An exposed β-strand edge poses a double chemical problem: its backbone needs hydrogen-bond partners, while the greasy and charged side chains around it need a matching surface. The YokE-like PH domain-containing protein of Streptococcus merionis presents such an edge to a 74-residue minibinder. All structures and binding outcomes here are computed predictions, and experiments might show otherwise.

Target sequence: MAIFGNDASNKIDISPLFETHLTEQTFTLENGTKIFYLSKSLLRIQTLNRHGQVKHEEIIVLKQLNAYAITKNILYFKLANGSDSLMLGSEMLNFAPEDIPTIARLRQALDKALSDL

Starting binder: PRFRPRMVDLSAPPPERREAVFDPRDPTPEQRAAFEPLLPFGLAYLLASGEEALIGRPTPRGYRRFRASAERLD

Backbone model:
């Protein structure tokens, strides 16, 4: 107990907080640690634990996205209210070579959503 | 390190290639203006690794996609 907090908050089912009525496309990275849900207005990025439960969710409002960038292993989002720094006002995540087909599908869908704004 | 970023607009006829030598942490106002899709967002830092990047962003002419890279000079 004292070593690693297995307190009551760790057992609370928070999955209802992540439910949505949006029509979304789903993109799941190969190791299952991240799932992207893309609607007309939002890109939701869920991080999962090893049991498949959502640990937290980051939400990118597409109208506030200044740019995305994709390299061979990095997916990067810069928000309109961000600074010039690499890290402030941005979201960055790494992906593995096995994820490239999924990232390519995500990018194509993201291009369409951004162009339709 | 000094870098020469290059950019190609994938959504329209290719723009004139943009090149400058700069420190991505401290661009001049002229460099910032010339490379705005790259500079204001730390993207020059991402490209400083010599990697190619696909970039998508809104512009005054609509949503556009770019391919960008940077050549390390030192």

At the outset, the binder's Leu54 and Gly56 pair with the backbone of target Ile70 and Tyr68. On one side of this pairing, binder Phe41, Leu43 and Leu46 rest on the target's sheet. On the other, binder Tyr63 and Arg65 meet the target helix bearing Asp111. Each round alters the template, meaning the best design so far, and is judged against it.

Round 1. What is the binding consequence of Phe22Leu, Leu54Glu and Pro58Arg together?

Prediction: Greatly reduced binding, so the template stays. No reliable bound structure emerges. Beforehand, binder Leu54 lies against target Arg107, Pro58 on the same strand grazes target Leu65 and Asn66, and Phe22 on another strand has no lasting target contact. The loss cannot be assigned to any one change.

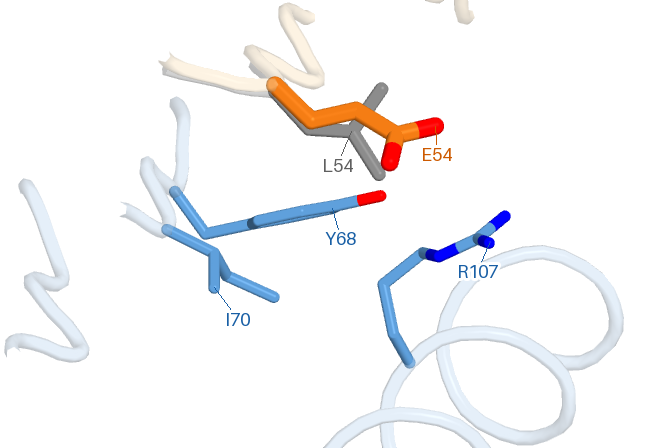
Leu54Glu near target Tyr68, Ile70 and Arg107, with the old side chain gray, the new one orange and target residues blue. Only one of the repeated predictions is pictured each time, with dashes for its possible hydrogen bonds; only those that persist from model to model count as bonds in the text.

Round 2. Is the Pro5Leu variant worth synthesizing if the goal is tighter binding?

Prediction: Yes, it likely binds far better, and it becomes the template. Neither residue at this strand position steadily touches the target, so direct contacts do not explain the gain. Leucine restores a backbone NH and may let the binder's strand settle differently. Elsewhere, binder Phe41 gains packing against target Asp84 and a backbone hydrogen bond with target Leu86, while binder Tyr63 loses target Asp111.

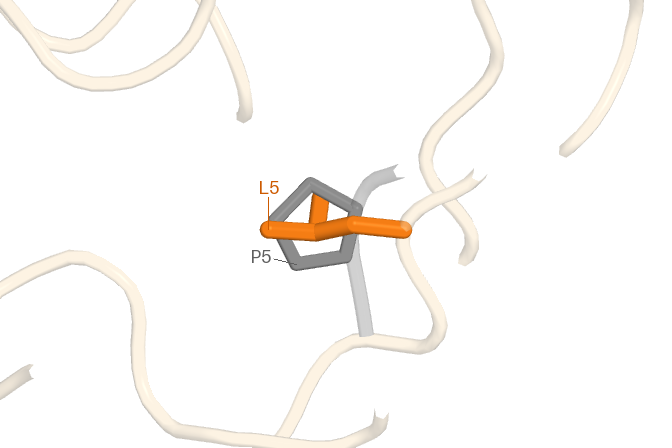
Pro5Leu, with no target residue near enough to draw.

Round 3. Would a variant with Leu46Thr, Glu51Gln and Arg65Phe bind better or worse than the template?

Prediction: Far worse, with no dependable placement on the target, so the changes are dropped. In the template, loop residue Leu46 covers target Ile74, Tyr76 and Leu86, Glu51 forms a salt bridge with target Lys72, and Arg65 lies against target Asp111. Losing hydrophobic cover and complementary charges together may be too much.

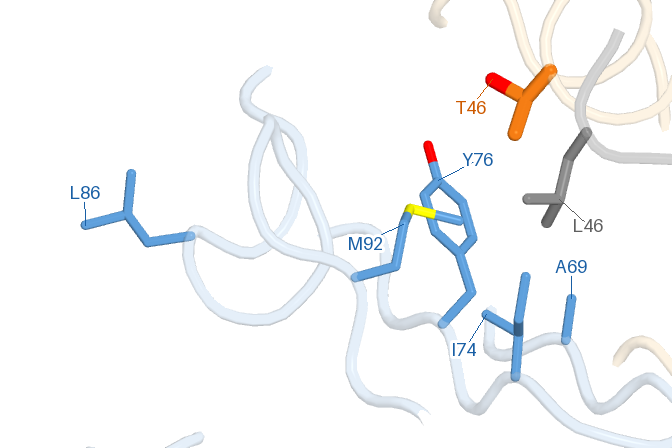
Leu46Thr beside target Ile74, Tyr76 and Leu86.

Round 4. Do Leu46Glu, Ser49Pro and Leu54Glu make the binder hold more tightly or more loosely?

Prediction: More loosely, and the template stands. Binder Glu46 only brushes target Ile74 and Tyr76, where leucine sat snugly. Glu54 keeps the backbone bond to target Ile70 and contact with target Arg107, but loses target Tyr68. Binder loop position 49 makes no steady contact either way. Lost nonpolar packing plausibly accounts for the decline on this template.

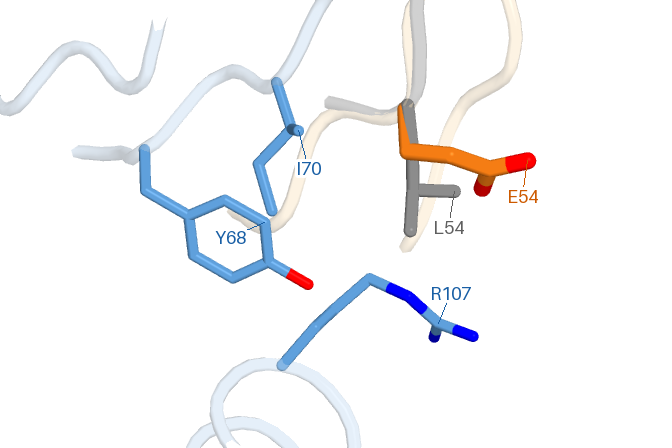
Leu54Glu among target Tyr68, Ile70 and Arg107.

Round 5. In what direction, if any, would Leu43Glu, Leu46Ile and Arg57Lys move binding?

Prediction: Downward, so none is kept. In the binder's loop, Glu43 gives up leucine's contact with target Tyr76, and Ile46 retains target Ile74 and Tyr76 but not Leu86. On the pairing strand, Lys57 still hydrogen-bonds to target Asn66. A carboxylate is a poor partner for an aromatic face, making Glu43 a suspect, though it is not tested alone.

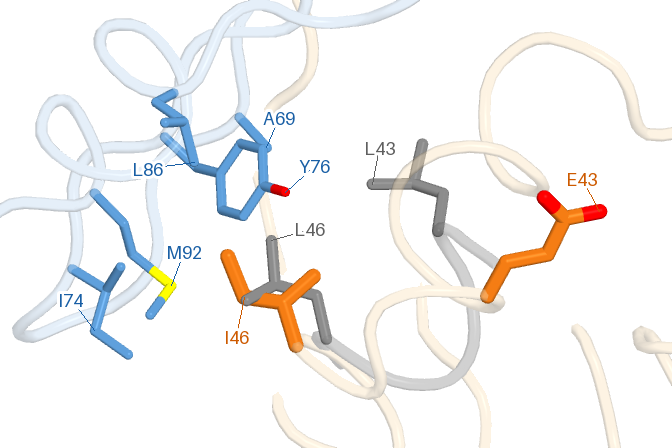
Leu46Ile and Leu43Glu near target Ile74, Tyr76 and Leu86.

Round 6. What do Leu43Ile, Leu54Gln and Arg57Gln mean for binding?

Prediction: Reduced binding, leaving the template in place. Binder Ile43 preserves the contact with target Tyr76. Gln54 keeps its backbone pairing but no longer leans on target Tyr68 or Arg107, and Gln57 loses arginine's hydrogen bond to the backbone of target Asn66. Thinner side-chain support along the paired strand may be responsible.

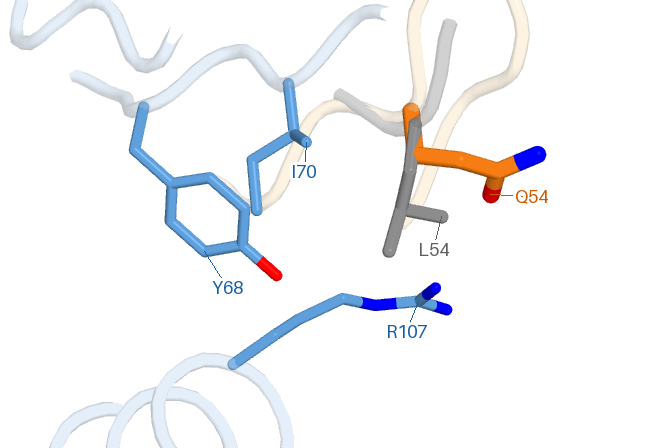
Leu54Gln beside target Tyr68, Ile70 and Arg107.

Round 7. Is Leu54Glu alone worth making for tighter binding?

Prediction: No, it probably binds worse, and it is set aside. The backbone bond to target Ile70 survives, but packing against target Tyr68 and Arg107 disappears. Although glutamate might seem a natural partner for that arginine, no salt bridge forms. On this template, leucine's nonpolar surface appears more useful than a negative charge.

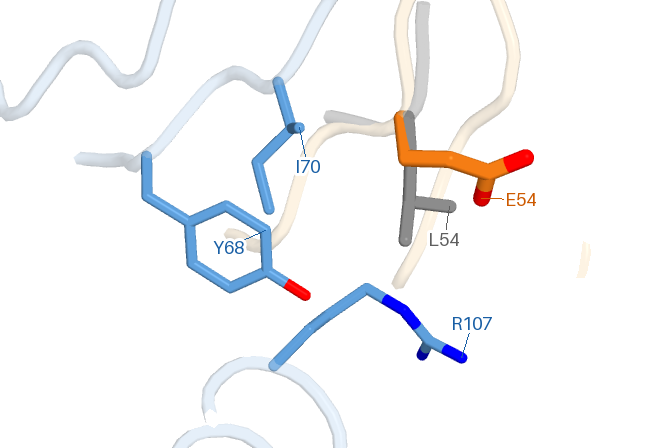
Leu54Glu with target Tyr68, Ile70 and Arg107.

Round 8. Would Leu54Glu with Pro58Arg bind better or worse than the template?

Prediction: Worse, so the pair is discarded. Binder Glu54 again loses leucine's packing. Where Pro58 simply rested against target Asn66, Arg58 forms a backbone hydrogen bond with it and also bonds to the backbone of target Leu62, Lys63 and Leu65. These additions apparently fail to offset the cost at position 54.

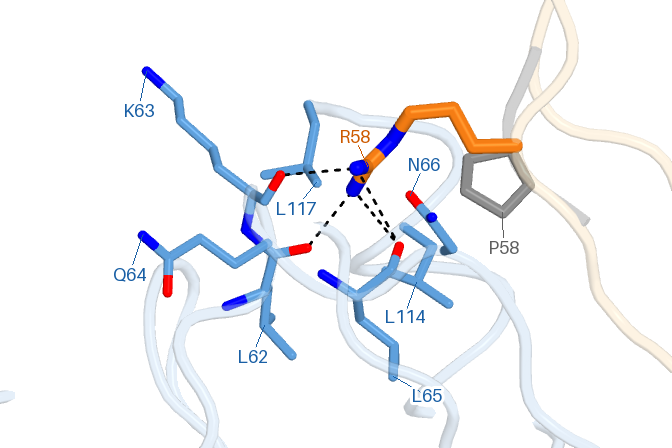
Pro58Arg near target Leu62, Lys63, Leu65 and Asn66.

Round 9. Does a variant with Pro40Met and Pro58Arg bind more tightly or more loosely than the template?

Prediction: More tightly, and both changes enter the template. In the binder's helix, Met40 reaches target Ala67 and Lys78, where proline had no stable contact. Arg58 bonds to the backbone of target Lys63, Leu65 and Asn66, helped by hydrogen-bond donors that proline lacks. Binder Phe41 also shifts from target Asp84 and Leu86 onto Ala67, Tyr68 and Ala69. Neither change can claim the gain alone.

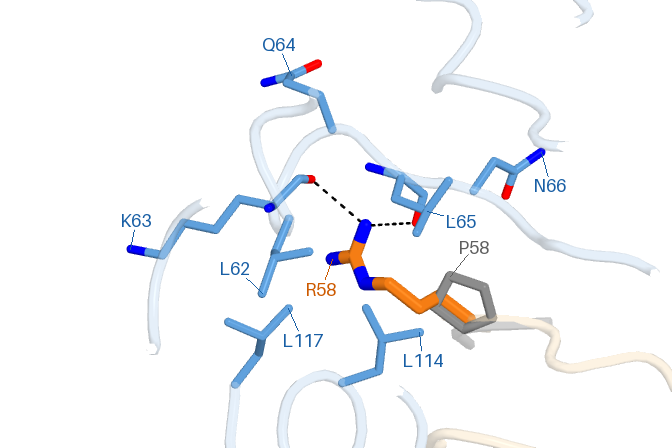
Pro58Arg beside target Lys63, Leu65 and Asn66.

Round 10. Which way, if any, would Leu46Glu, Ser49Pro and Leu54Glu move binding?

Prediction: Upward, and all three are carried forward. Binder Glu46 replaces packing against target Tyr76 with a hydrogen bond to it. Glu54 keeps leucine's contacts with target Ile70 and Arg107, while Pro49, like serine, stays off the interface. Binder Leu43 gains contact with target Tyr76, and binder Glu51 bonds to the backbone of target Lys72.

These same changes are unfavorable in round 4. With Met40 and Arg58 present, however, both leucines already touch less of the target, so replacing them may sacrifice less.

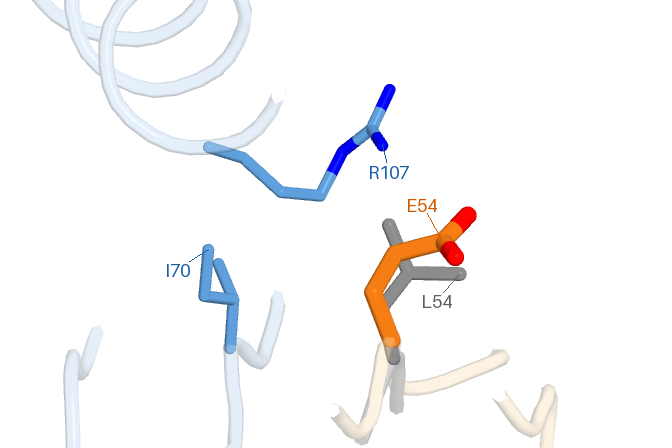
Leu54Glu next to target Ile70 and Arg107.

Round 11. What is the effect on binding of Glu52Asp, Arg58Phe and Tyr63His?

Prediction: Reduced binding, so the template holds. Binder Phe58 lies against target Leu65 through Tyr68 and Leu114, but its ring cannot reproduce arginine's bonds to the backbone of target Lys63 and Leu65. Binder His63 loses tyrosine's hydrogen bond to target Asp111, while loop position 52 remains marginal. The added packing seems not to repay the lost polar contacts.

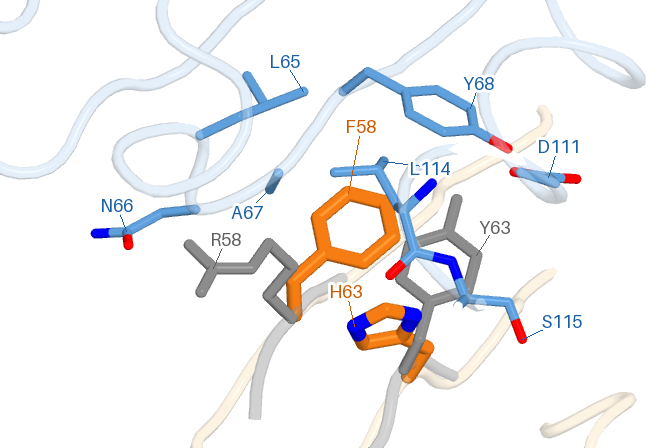
Arg58Phe and Tyr63His near target Leu65, Asn66, Asp111 and Leu114.

Round 12. Is Glu46Ala worth synthesizing to tighten binding?

Prediction: Probably not, as binding looks unchanged, and Glu46 stays. Alanine loses the hydrogen bond to target Tyr76 and scarcely reaches it. That bond seems to add little, perhaps because water competes well for polar groups on a loop.

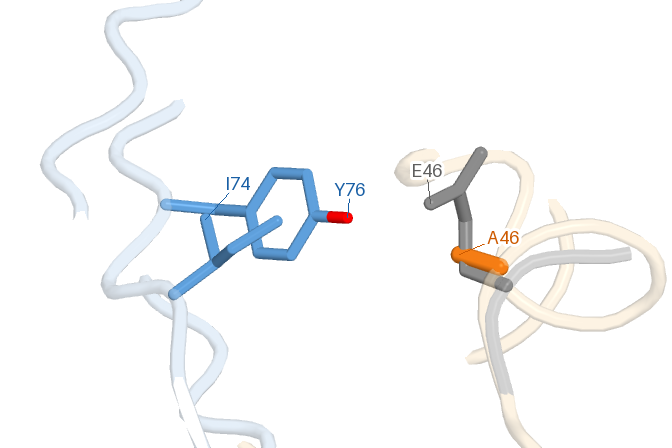
Glu46Ala beside target Ile74 and Tyr76.

Round 13. Would Arg65Asn bind better or worse than the template?

Prediction: Neither; it is about the same, and Arg65 remains. This binder strand residue trades a salt bridge with target Asp111 for a hydrogen bond. It also sheds a positive charge close to target Arg107, so lost attraction and relieved repulsion may roughly cancel.

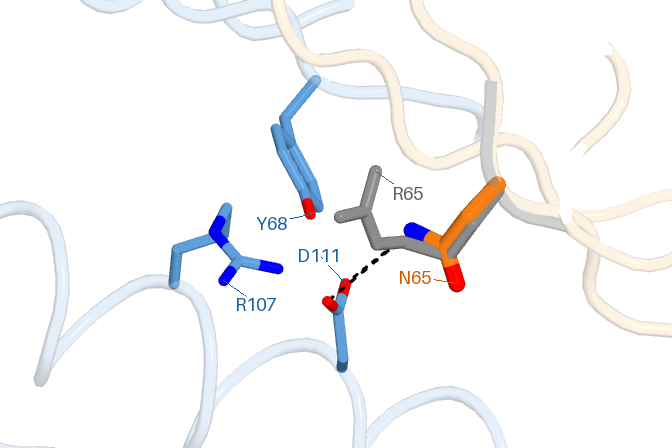
Arg65Asn among target Tyr68, Arg107 and Asp111.

Round 14. Does Ala48Met make binding tighter or looser?

Prediction: Neither; it binds about as well and is not adopted. Both side chains at this binder loop position only skim target Lys72, so the extra bulk finds no real purchase. The bond from binder Glu46 to target Tyr76 disappears, again without evident cost.

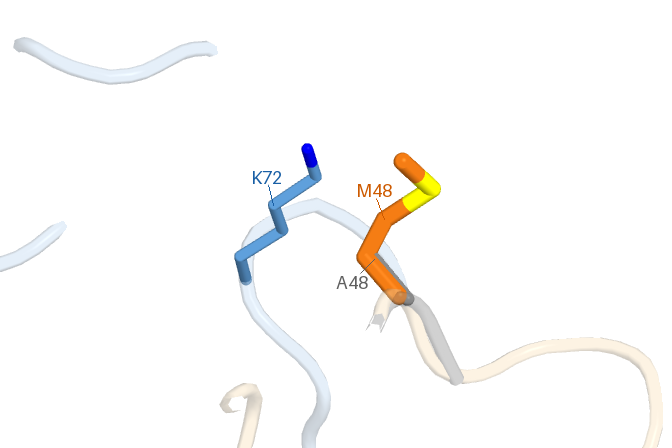
Ala48Met near target Lys72.

Round 15. In what direction, if any, would Phe41Val and Glu54Gly shift binding?

Prediction: Sharply downward, and both are dropped. From the binder's helix, Phe41 spans target Ala67, Tyr68, Ala69, Tyr76 and Lys78, whereas valine reaches only Ala69. Gly54 keeps its backbone bond but loses target Arg107. Uncovering the sheet is a likely cause, though glycine's flexibility could also loosen the pairing strand.

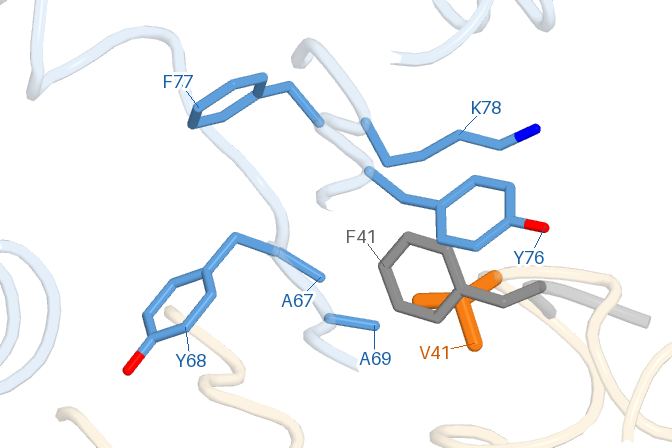
Phe41Val against target Ala67, Tyr68, Ala69, Tyr76 and Lys78.

Round 16. What happens to binding with Phe41Ala, Leu47Tyr and Glu51Asp?

Prediction: It is greatly reduced, and the template is retained. Binder Ala41 hardly reaches the patch that phenylalanine covered. In the loop, Tyr47 exchanges leucine's contact with target Thr71 for target Leu86, Met87 and Met92, and Asp51 forms a salt bridge with target Lys72 instead of bonding to its backbone. Together with round 15, this points to the missing ring, without isolating it.

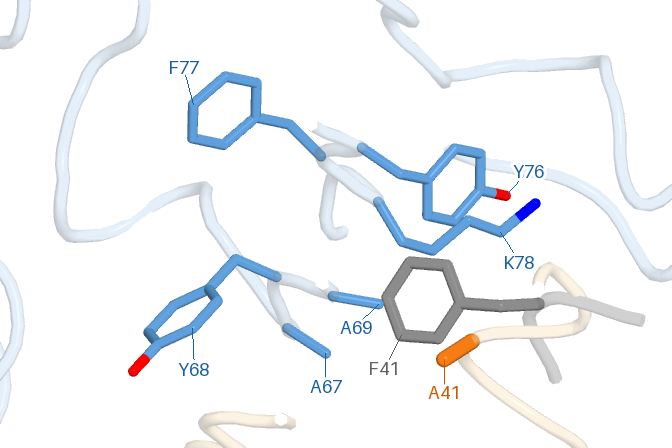
Phe41Ala near target Ala67, Ala69, Tyr76 and Lys78.

Round 17. Is a variant with Leu47Tyr and Arg57Tyr worth making for tighter binding?

Prediction: No, it probably binds far worse, so neither is kept. Binder Tyr47 here touches target Thr71, as leucine does. Tyr57 settles against target Ala67 and loses arginine's hydrogen bond to target Asn66. That loss may contribute, but these modest contact shifts do not fully explain so large a drop.

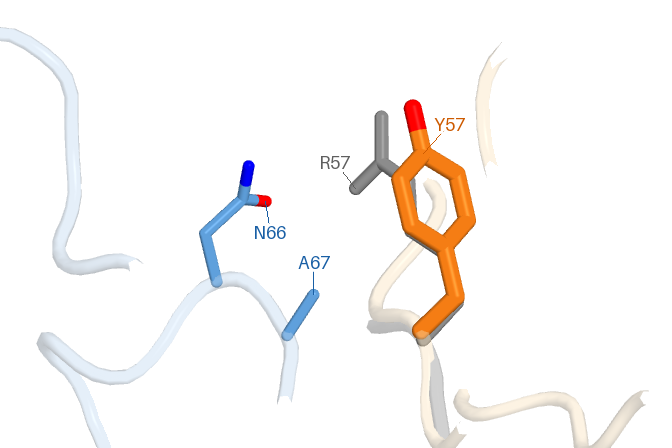
Arg57Tyr beside target Asn66 and Ala67.

Round 18. Would Glu52Pro bind better or worse than the template?

Prediction: About the same, so Glu52 stays. Either residue in this binder loop only grazes target Ile70, which may be why proline is tolerated. Hydrogen bonds from binder Glu46 to target Tyr76 and from binder Glu51 to target Lys72 vanish with no apparent penalty.

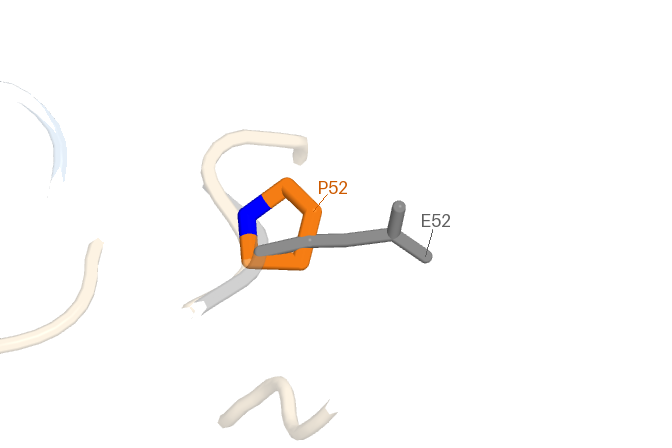
Glu52Pro, with no target residue close enough to show.

The best design overall comes from round 10. It carries Pro5Leu, Pro40Met, Leu46Glu, Ser49Pro, Leu54Glu and Pro58Arg, and is predicted to bind far better than the starting binder, with a confidently modelled interface.

Final binder: PRFRLRMVDLSAPPPERREAVFDPRDPTPEQRAAFEPLLMFGLAYELAPGEEAEIGRRTPRGYRRFRASAERLD

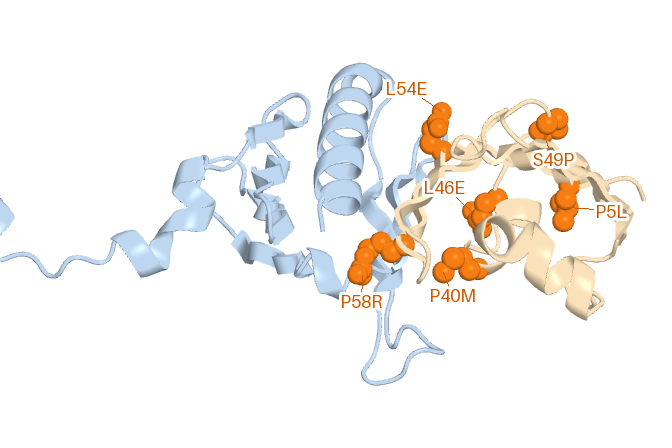
The final complex, with the target pale blue, the binder pale orange and side chains that differ from the start as orange spheres.

For this target, the predictions favor a binder strand whose positions 54, 56 and 58 pair with the backbone of target Ile70, Tyr68 and Asn66. The preferred designs have arginine at binder positions 57 and 58, donating hydrogen bonds to target Asn66 and the backbone just before it. They cover the target's sheet with a large aromatic at 41, flanked by hydrophobic Met40 and Leu43, and meet its helix with Tyr63, which both packs and bonds to target Asp111. Away from the interface, leucine is strongly favored over proline at binder position 5.

The predictions leave some freedom at binder positions 46, 48, 52 and 65 in the final design, and favor glutamate at 46 and 54 only as tested alongside Met40, Pro49 and Arg58. Although the evidence comes from combined changes, they argue against shrinking the binder's Phe41, placing a negative charge at 43, or exchanging the arginines at 57 and 58 for aromatic rings.